# Substitutions in an antibody Fv modelled against MraZ

## The starting design

The starting design is an antibody Fv directed at the transcriptional regulator MraZ from an unclassified Lachnospiraceae bacterium. Its structures, and every effect on binding described here, come from calculation rather than experiment.

Target: MALSMFGEYFHNVDAKGRLSVPAKFRDILGSVVVISIDPDGCLRIYSSEKWDEVITRMAETIPTSTPKGRKLFRYFTSKASTCELDSQGRIIIPPSLRQHAGITKEVVVVGSGEKAEVWDKKRYEEMFADMEEDSVVSDLIEEYGLNF

Starting design: VH: EVQLVESGAEVKKPGASVKVSCKASGYTFAEYFIHWVRQAPGQRLEWMGWILPGYDTTKYSQKFQDRVTITRDTSASTAYMELSSLRSEDTAIYYCAREGRTKKKKGKPSKPLGLAYWGQGTLVTVSS VL: QSALTQPASVSGSPGQSITISCTGTSSDIGRYYSVSWFQQHPGKAPKLMLYDDSKRPSGVSSRFSGSKSGNTASLTISGLQAEDEADYYCSSRLVGFMTVFGGGTKLTVL

Predicted structure:
Amino acid sequence: MALSMFGEYFHNVDAKGRLSVPAKFRDILGSVVVISIDPDGCLRIYSSEKWDEVITRMAETIPTSTPKGRKLFRYFTSKASTCELDSQGRIIIPPSLRQHAGITKEVVVVGSGEKAEVWDKKRYEEMFADMEEDSVVSDLIEEYGLNF
Amino acid sequence: EVQLVESGAEVKKPGASVKVSCKASGYTFAEYFIHWVRQAPGQRLEWMGWILPGYDTTKYSQKFQDRVTITRDTSASTAYMELSSLRSEDTAIYYCAREGRTKKKKGKPSKPLGLAYWGQGTLVTVSS
Amino acid sequence: QSALTQPASVSGSPGQSITISCTGTSSDIGRYYSVSWFQQHPGKAPKLMLYDDSKRPSGVSSRFSGSKSGNTASLTISGLQAEDEADYYCSSRLVGFMTVFGGGTKLTVL
């Protein structure tokens, strides 16, 4: 069982697009990672092994007989980028991926189990702002029947 | 039973192109990468690229990307490797290969097991 | 693309154990990349002997074992037999199923 990534880490992306990967995630992610798009407007960071699992899952799931299915597969694979961590644990996020995620400077790196997510800090705060309002979280916990 | 059967040996002149075929059987052709690997006489194995046939998606080694084209015919369950602008140093055995996979577990994709299945190899000789 | 480094040759007597090394960098070996080992007899296609650093496909003798430490993978053949005489290649599966091979090691059995 691979270790899971959790937590929020507040970092900056510098002018060259460099982002420090949280130290707690580096052993899980390894020295070469894949940065991909997320439909919710963030970036995903996968280890090399996990990215190969993602490709395999898509190949086993997305139908090849339809133009829509082939387009979806190509979209995700063509928008992914391989990045090496430098000796200080930093990656360079390509400009096109920063543009997709609206990243300028301040980001939140979020562990979400088997991947990490990179959010523009403003987008992150806006995306989850309503979760801290009166009873929203407790209502959702009850709605889904969650027991902690 | 997974099988990969390649086309026969070829003799080519410098500057020509060669197209090697790899006919697959015993599995769902569209779902698995087909890799191409060559081996010059007395030399190491060199990876050239792969195709994922269901999506017609390819990846090439930097060394070969300007001269190699990998294609497929899904109705014939056949992959092809075409190498253009042949030189004498392209004399080699050209293999196709497919990865093995674990059995699928609930909610998880199969895992690749290395290049378990190989064609018999196609000798391409480039001489004047 | 860089080749992984293997010794050019190794030798052993029947019954001995031998080890073949395969060294790369953190970008092509290391703990996050799957290493495979292939045996190749003259005139034949490579045969997969080990995958995922140390796992054997069905039908491969338990005399073949593998390990990986740092940026070095190792193939160990115990109880060496005459038919083990062959060329041995390591490979690493890089991100996106790209592949790099080692330079190969000729094993001679005395």
């Amino acid at each position: 069982m691979a270790l899971s990534m959790f937590g929020e880490y507040f970092h900056n992306v510098d002018a060259k697009g460099r982002l420090s990967v949280p130290a707690k995630f580096r052993d899980i992610l390894g020295s070469v990672v894949v940065i991909s798009i997320d439909p919710d407007g963030c970036l995903r960071i996968y280890s090399s092994e996990k990215w190969d699992e993602v490709i395999t899952r898509m190949a086993e799931t997305i139908p090849t007989s339809t133009p829509k299915g082939r387009k979806l597969f190509r979209y995700f694979t063509s928008k992914a980028s391989t990045c090496e961590l430098d000796s200080q644990g930093r990656i360079i996020i390509p400009p096109s991926l920063r543009q997709h995620a609206g990243i300028t400077k301040e980001v939140v790196v979020v562990g979400s189990g088997e991947k990490a997510e990179v959010w523009d800090k403003k987008r992150y705060e806006e995306m989850f702002a309503d979760m801290e309002e009166d009873s929203v979280v407790s209502d959702l916990i009850e709605e889904y029947g969650l027991n902690f | 039973e997974v099988q990969l059967v390649e086309s026969g040996a070829e003799v080519k002149k410098p500057g020509a192109s060669v197209k090697v075929s790899c006919k697959a059987s015993g599995y769902t052709f569209a779902e698995y990468f087909i890799h191409w690997v060559r081996q010059a006489p007395g030399q190491r194995l060199e990876w050239m690229g792969w195709i994922l046939p269901g999506y017609d998606t390819t990846k090439y080694s930097q060394k070969f990307q300007d001269r190699v084209t990998i294609t497929r015919d899904t109705s014939a369950s056949t992959a092809y490797m075409e190498l253009s602008s042949l030189r004498s140093e392209d004399t080699a055995i050209y293999y196709c290969a497919r990865e093995g996979r674990t059995k699928k577990k609930k909610g998880k994709p199969s895992k690749p097991l290395g290049l378990a299945y190989w064609g018999q190899g196609t000798l391409v000789t480039v001489s004047s | 693309q860089s080749a992984l480094t293997q010794p050019a040759s190794v030798s052993g007597s029947p019954g001995q154990s031998i080890t073949i090394s395969c060294t790369g960098t953190s970008s092509d070996i290391g703990r996050y990349y799957s290493v495979s080992w292939f045996q190749q007899h003259p005139g034949k296609a490579p045969k997969l002997m080990l995958y995922d650093d140390s796992k054997r496909p069905s039908g491969v003798s338990s005399r073949f074992s593998g390990s990986k430490s740092g940026n070095t993978a190792s193939l160990t053949i115990s109880g060496l037999q005459a038919e083990d005489e062959a060329d041995y290649y390591c490979s690493s599966r890089l991100v996106g199923f790209m592949t790099v091979f080692g330079g190969g090691t000729k094993l001679t059995v005395l």

Residues are numbered sequentially along each chain, not by an antibody convention. The heavy-chain loops CDR-H2 and CDR-H3 cover a largely helical surface spanning target I55 to R74. The light-chain loop CDR-L3 sits beside target S48, D52 and I55, while CDR-L1 reaches target D27 to V32. Each mutant is made from, and compared with, the working design, meaning the best so far.

## Heavy-chain Y55G / light-chain Y32L

Heavy-chain Y55, in CDR-H2, rests among target A59, I62, T64, R70 and F73 and hydrogen-bonds to the backbone of target M58 and I62. Light-chain Y32, in CDR-L1, touches target D27 and G30.

Replacing both gives a poorer predicted binder, with no reliable pose. Glycine leaves the heavy-chain site empty and leucine cannot hydrogen-bond as tyrosine does, so either could be responsible.

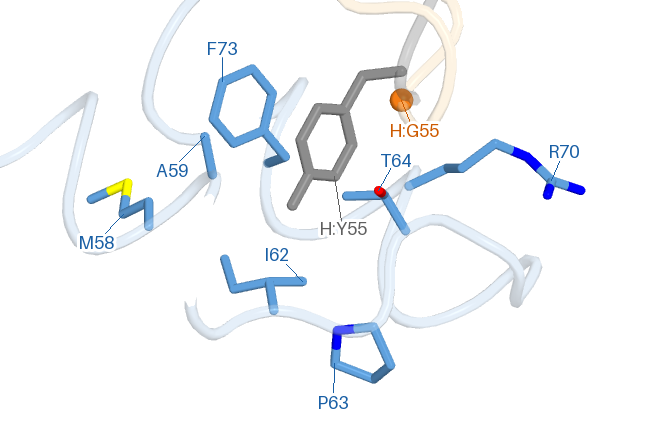
Heavy-chain Y55G near target A59, I62 and F73, with the old side chain gray, the new orange and target residues blue. These views use one predicted model apiece and draw its polar contacts as dashes; a bond that most other predictions lack is treated as absent in the text.

## Heavy-chain R101I

In CDR-H3, R101 lies against target T56 and forms a salt bridge with target E60.

The mutant is a poorer predicted binder, and its placement is uncertain. Isoleucine has neither charge nor hydrogen-bonding groups on its side chain, which probably suits these polar neighbours badly.

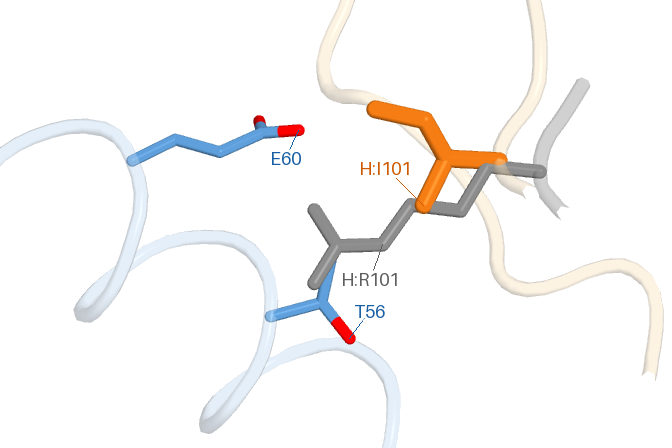
Heavy-chain R101I beside target T56 and E60.

## Heavy-chain G107L / light-chain F97A

Heavy-chain G107, in CDR-H3, only grazes target R57. Light-chain F97, in CDR-L3, presses against target D52 and I55.

Together the substitutions make a poorer predicted binder that lacks a dependable pose. Alanine gives up the ring's packing surface, while leucine may restrict a flexible loop; their effects cannot be separated.

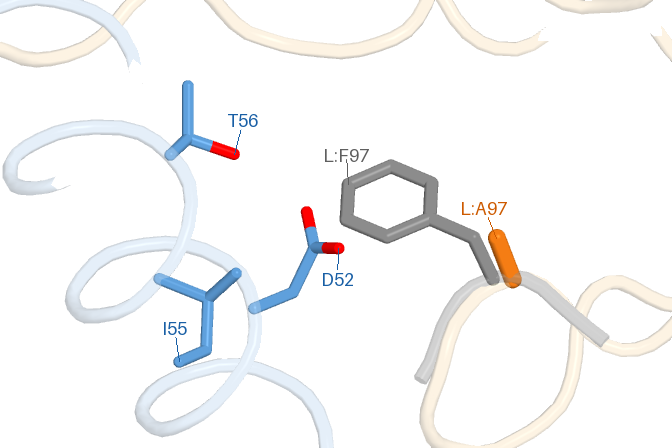
Light-chain F97A with target D52, I55 and T56.

## Heavy-chain L52P/R101W

L52, in CDR-H2, contacts target A59 and F73, and R101 pairs with target E60.

Again the result is a poorer predicted binder, and no trustworthy complex emerges. Proline may distort CDR-H2, and tryptophan, like isoleucine, removes the positive charge. The starting design remains the working design.

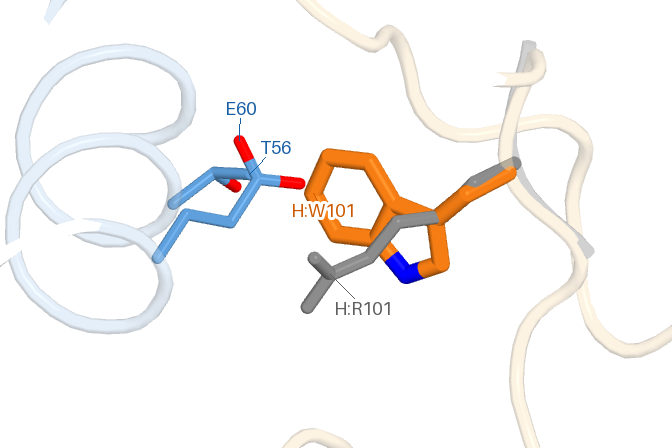
Heavy-chain R101W, laid onto the earlier design's pose, near target T56 and E60.

## Light-chain V95T

V95, in CDR-L3, sits against target S48 and T82, both of which bear hydroxyl groups.

This mutant is a better predicted binder and becomes the working design. Threonine keeps both contacts and adds a hydrogen bond to target S48; light-chain Y32 also gains one to the backbone of target I28. Threonine is nearly the shape of valine, so it likely supplies a polar partner without disturbing the fit.

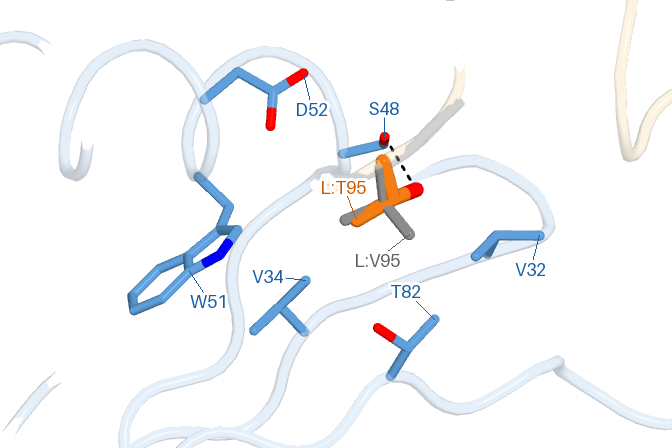
Light-chain V95T among target S48, D52 and T82.

## Heavy-chain F33Y/S110A

F33, in CDR-H1, now makes only marginal contact with target I55. S110, in CDR-H3, hydrogen-bonds to target E60 through both backbone and side chain.

The pair yields a far poorer predicted binder, without a credible pose. Losing the serine hydroxyl is a plausible cause, but so is forcing a tyrosine hydroxyl into a nonpolar spot.

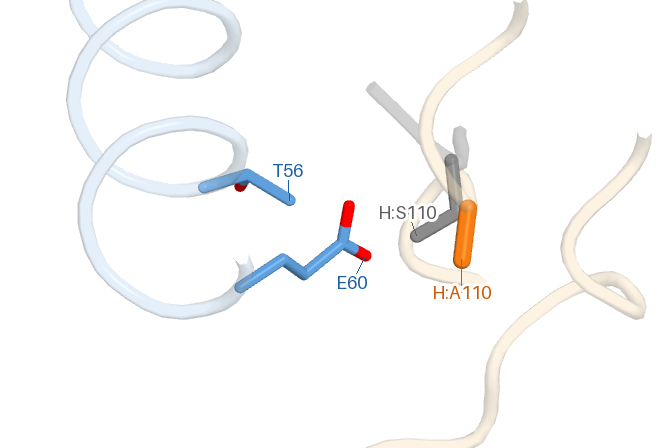
Heavy-chain S110A next to target T56 and E60.

## Heavy-chain S110R / light-chain F97W

Heavy-chain S110 bonds to target E60, and light-chain F97 covers target D52 and I55.

With both enlarged, the Fv is a far poorer predicted binder and cannot be placed reliably. Although arginine complements glutamate in charge, either new side chain may be too bulky for its site.

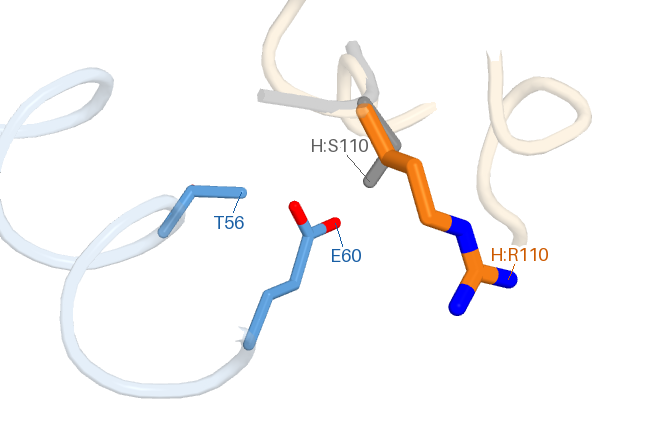
Heavy-chain S110R alongside target T56 and E60.

## Heavy-chain G54L

G54, in CDR-H2, brushes target T64 and R70.

This single substitution produces a far poorer predicted binder with an uncertain pose. The slight contacts do not explain it. The loop may need glycine's backbone freedom, or there may be no room for a side chain.

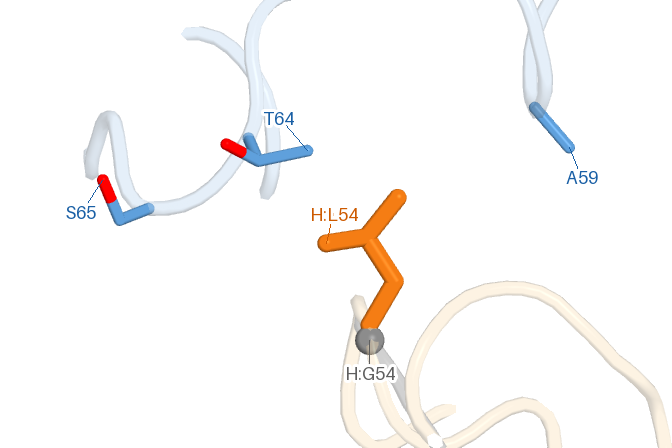
Heavy-chain G54L near target A59, T64 and S65.

## Heavy-chain Y55R

Y55 nestles against target A59, I62, T64, R70 and F73, its hydroxyl bonding to the backbone of target M58, A59 and I62.

The arginine mutant is a far poorer predicted binder, again with no dependable placement. Arginine can donate hydrogen bonds, but it lacks the aromatic ring and brings positive charge near target R70, probably a mismatch for this largely nonpolar site.

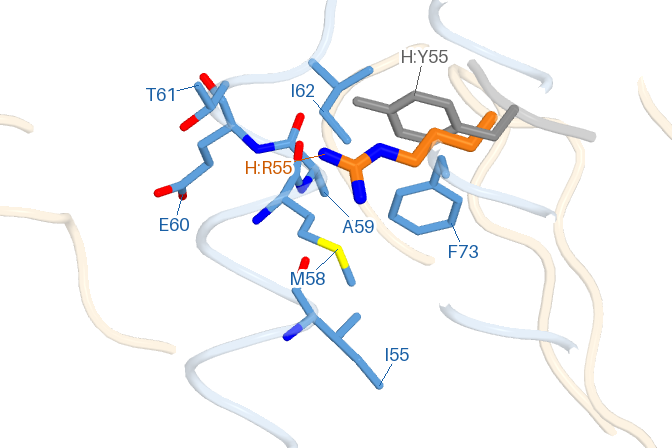
Heavy-chain Y55R, superimposed on the earlier design's pose, with target M58, A59, I62 and F73.

## Heavy-chain S110P / light-chain Y33H

Heavy-chain S110 hydrogen-bonds to target E60, while light-chain Y33, in CDR-L1, now leans on target S48.

The combination is a poorer predicted binder. Proline touches target T56 and E60 but can donate neither of serine's hydrogen bonds, and histidine scarcely reaches target S48. Heavy-chain K104 also loses contact with target E60, and light-chain Y32 its bond to target I28. Both substitutions may contribute, and the working design still carries only light-chain V95T.

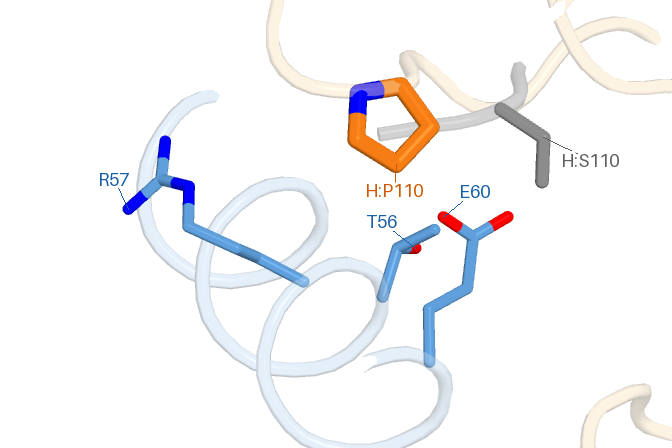
Heavy-chain S110P by target T56, R57 and E60.

## Heavy-chain Y55F/P109L

Y55 combines ring packing with hydrogen bonds to the target backbone. P109, in CDR-H3, lies on target T56 and R57.

A far better predicted binder results, and both substitutions enter the working design. Phenylalanine retains the ring's contacts without the hydroxyl's bonds, and leucine extends its packing to target E53. The gain comes despite the loss of a salt bridge between light-chain R93 and target D52. Neither substitution can be credited alone, but comparison with glycine and arginine suggests that the ring matters more than the hydroxyl at heavy-chain position 55.

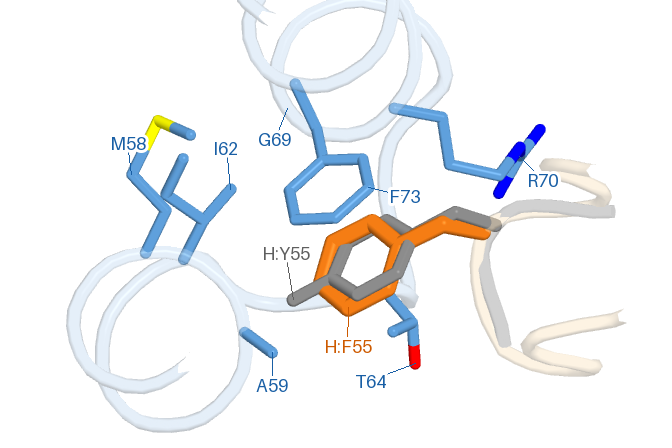
Heavy-chain Y55F among target A59, I62, T64, R70 and F73.

## Light-chain L94N

L94, in CDR-L3, has only glancing contact with target S48 and D52.

Asparagine here makes a far poorer predicted binder, with no reliable pose. The contacts offer little explanation; an effect on the loop's shape is possible.

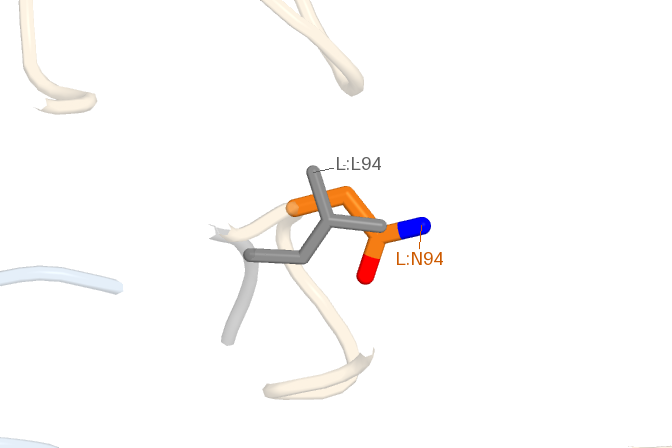
Light-chain L94N, laid onto the earlier design's pose, with no target residue close enough to draw.

## Heavy-chain T57A / light-chain L94K

Heavy-chain T57, in CDR-H2, touches target F73, and light-chain L94 skims target S48 and D52.

The mutant is a better predicted binder, so both substitutions are kept. Alanine still meets target F73, while lysine only grazes target D52. Heavy-chain F55 loses a backbone hydrogen bond to target R74, light-chain Y32 loses its bond to target D27 and contact with target G30, and heavy-chain R72 approaches the like-charged target R70.

These changes do not explain the gain. Lysine may suit the acidic surroundings, and like leucine it has more nonpolar length than asparagine, but its contribution is not isolated.

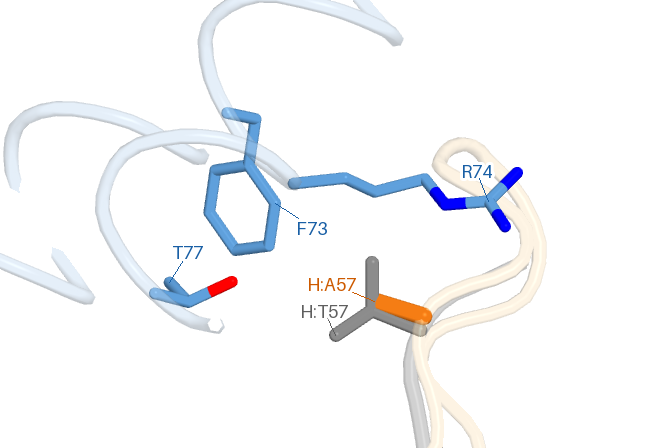
Heavy-chain T57A near target F73, R74 and T77.

## Light-chain G96F

G96, in CDR-L3, hydrogen-bonds through its backbone to target D52.

The substitution leaves a far poorer predicted binder and is not kept. Phenylalanine preserves that bond and adds packing against target W51, I55 and A80. However, heavy-chain contacts rearrange: some packing is gained, but A57 leaves target F73 and R101 loses its hydrogen bond to target T56. The ring may strain the loop or shift the Fv, so added contact need not mean a better fit.

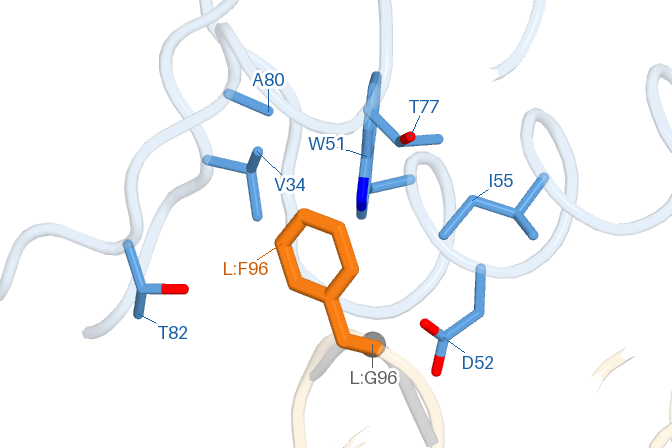
Light-chain G96F among target W51, D52, I55 and A80.

## The best design

The best design carries heavy-chain Y55F/T57A/P109L and light-chain L94K/V95T. It is a far better predicted binder than the starting design, and its interface is modelled with confidence.

Final design: VH: EVQLVESGAEVKKPGASVKVSCKASGYTFAEYFIHWVRQAPGQRLEWMGWILPGFDATKYSQKFQDRVTITRDTSASTAYMELSSLRSEDTAIYYCAREGRTKKKKGKLSKPLGLAYWGQGTLVTVSS VL: QSALTQPASVSGSPGQSITISCTGTSSDIGRYYSVSWFQQHPGKAPKLMLYDDSKRPSGVSSRFSGSKSGNTASLTISGLQAEDEADYYCSSRKTGFMTVFGGGTKLTVL

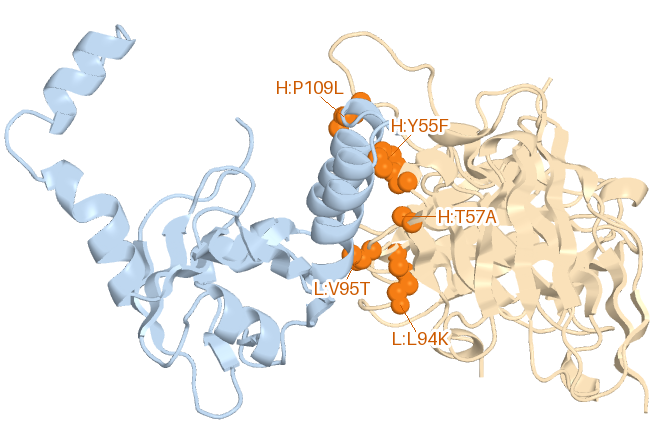
The final complex, with the target pale blue, the binder pale orange and side chains that differ from the start as orange spheres.

## What MraZ asks of a binder

The predictions favor an aromatic ring at heavy-chain position 55, set against target A59, I62, T64, R70 and F73, with heavy-chain L52 and A57 also meeting target F73. Along target E53 to E60, they favor leucine at heavy-chain position 109, though it is tested only together with Y55F, and the polar heavy-chain R101 and S110, which end up bonded to target T56 and E60 respectively.

On the light chain, threonine at position 95 supplies a hydroxyl for target S48, G96 bonds through its backbone to target D52, and F97 covers target D52 and I55. Light-chain R31 and Y32 bond to the backbone of target D27 and I28.

The predictions argue against bulky replacements for heavy-chain G54 or light-chain G96, arginine at heavy-chain position 55, nonpolar replacements for heavy-chain R101, and asparagine at light-chain position 94. On the whole, they favor modest substitutions that preserve the existing packing.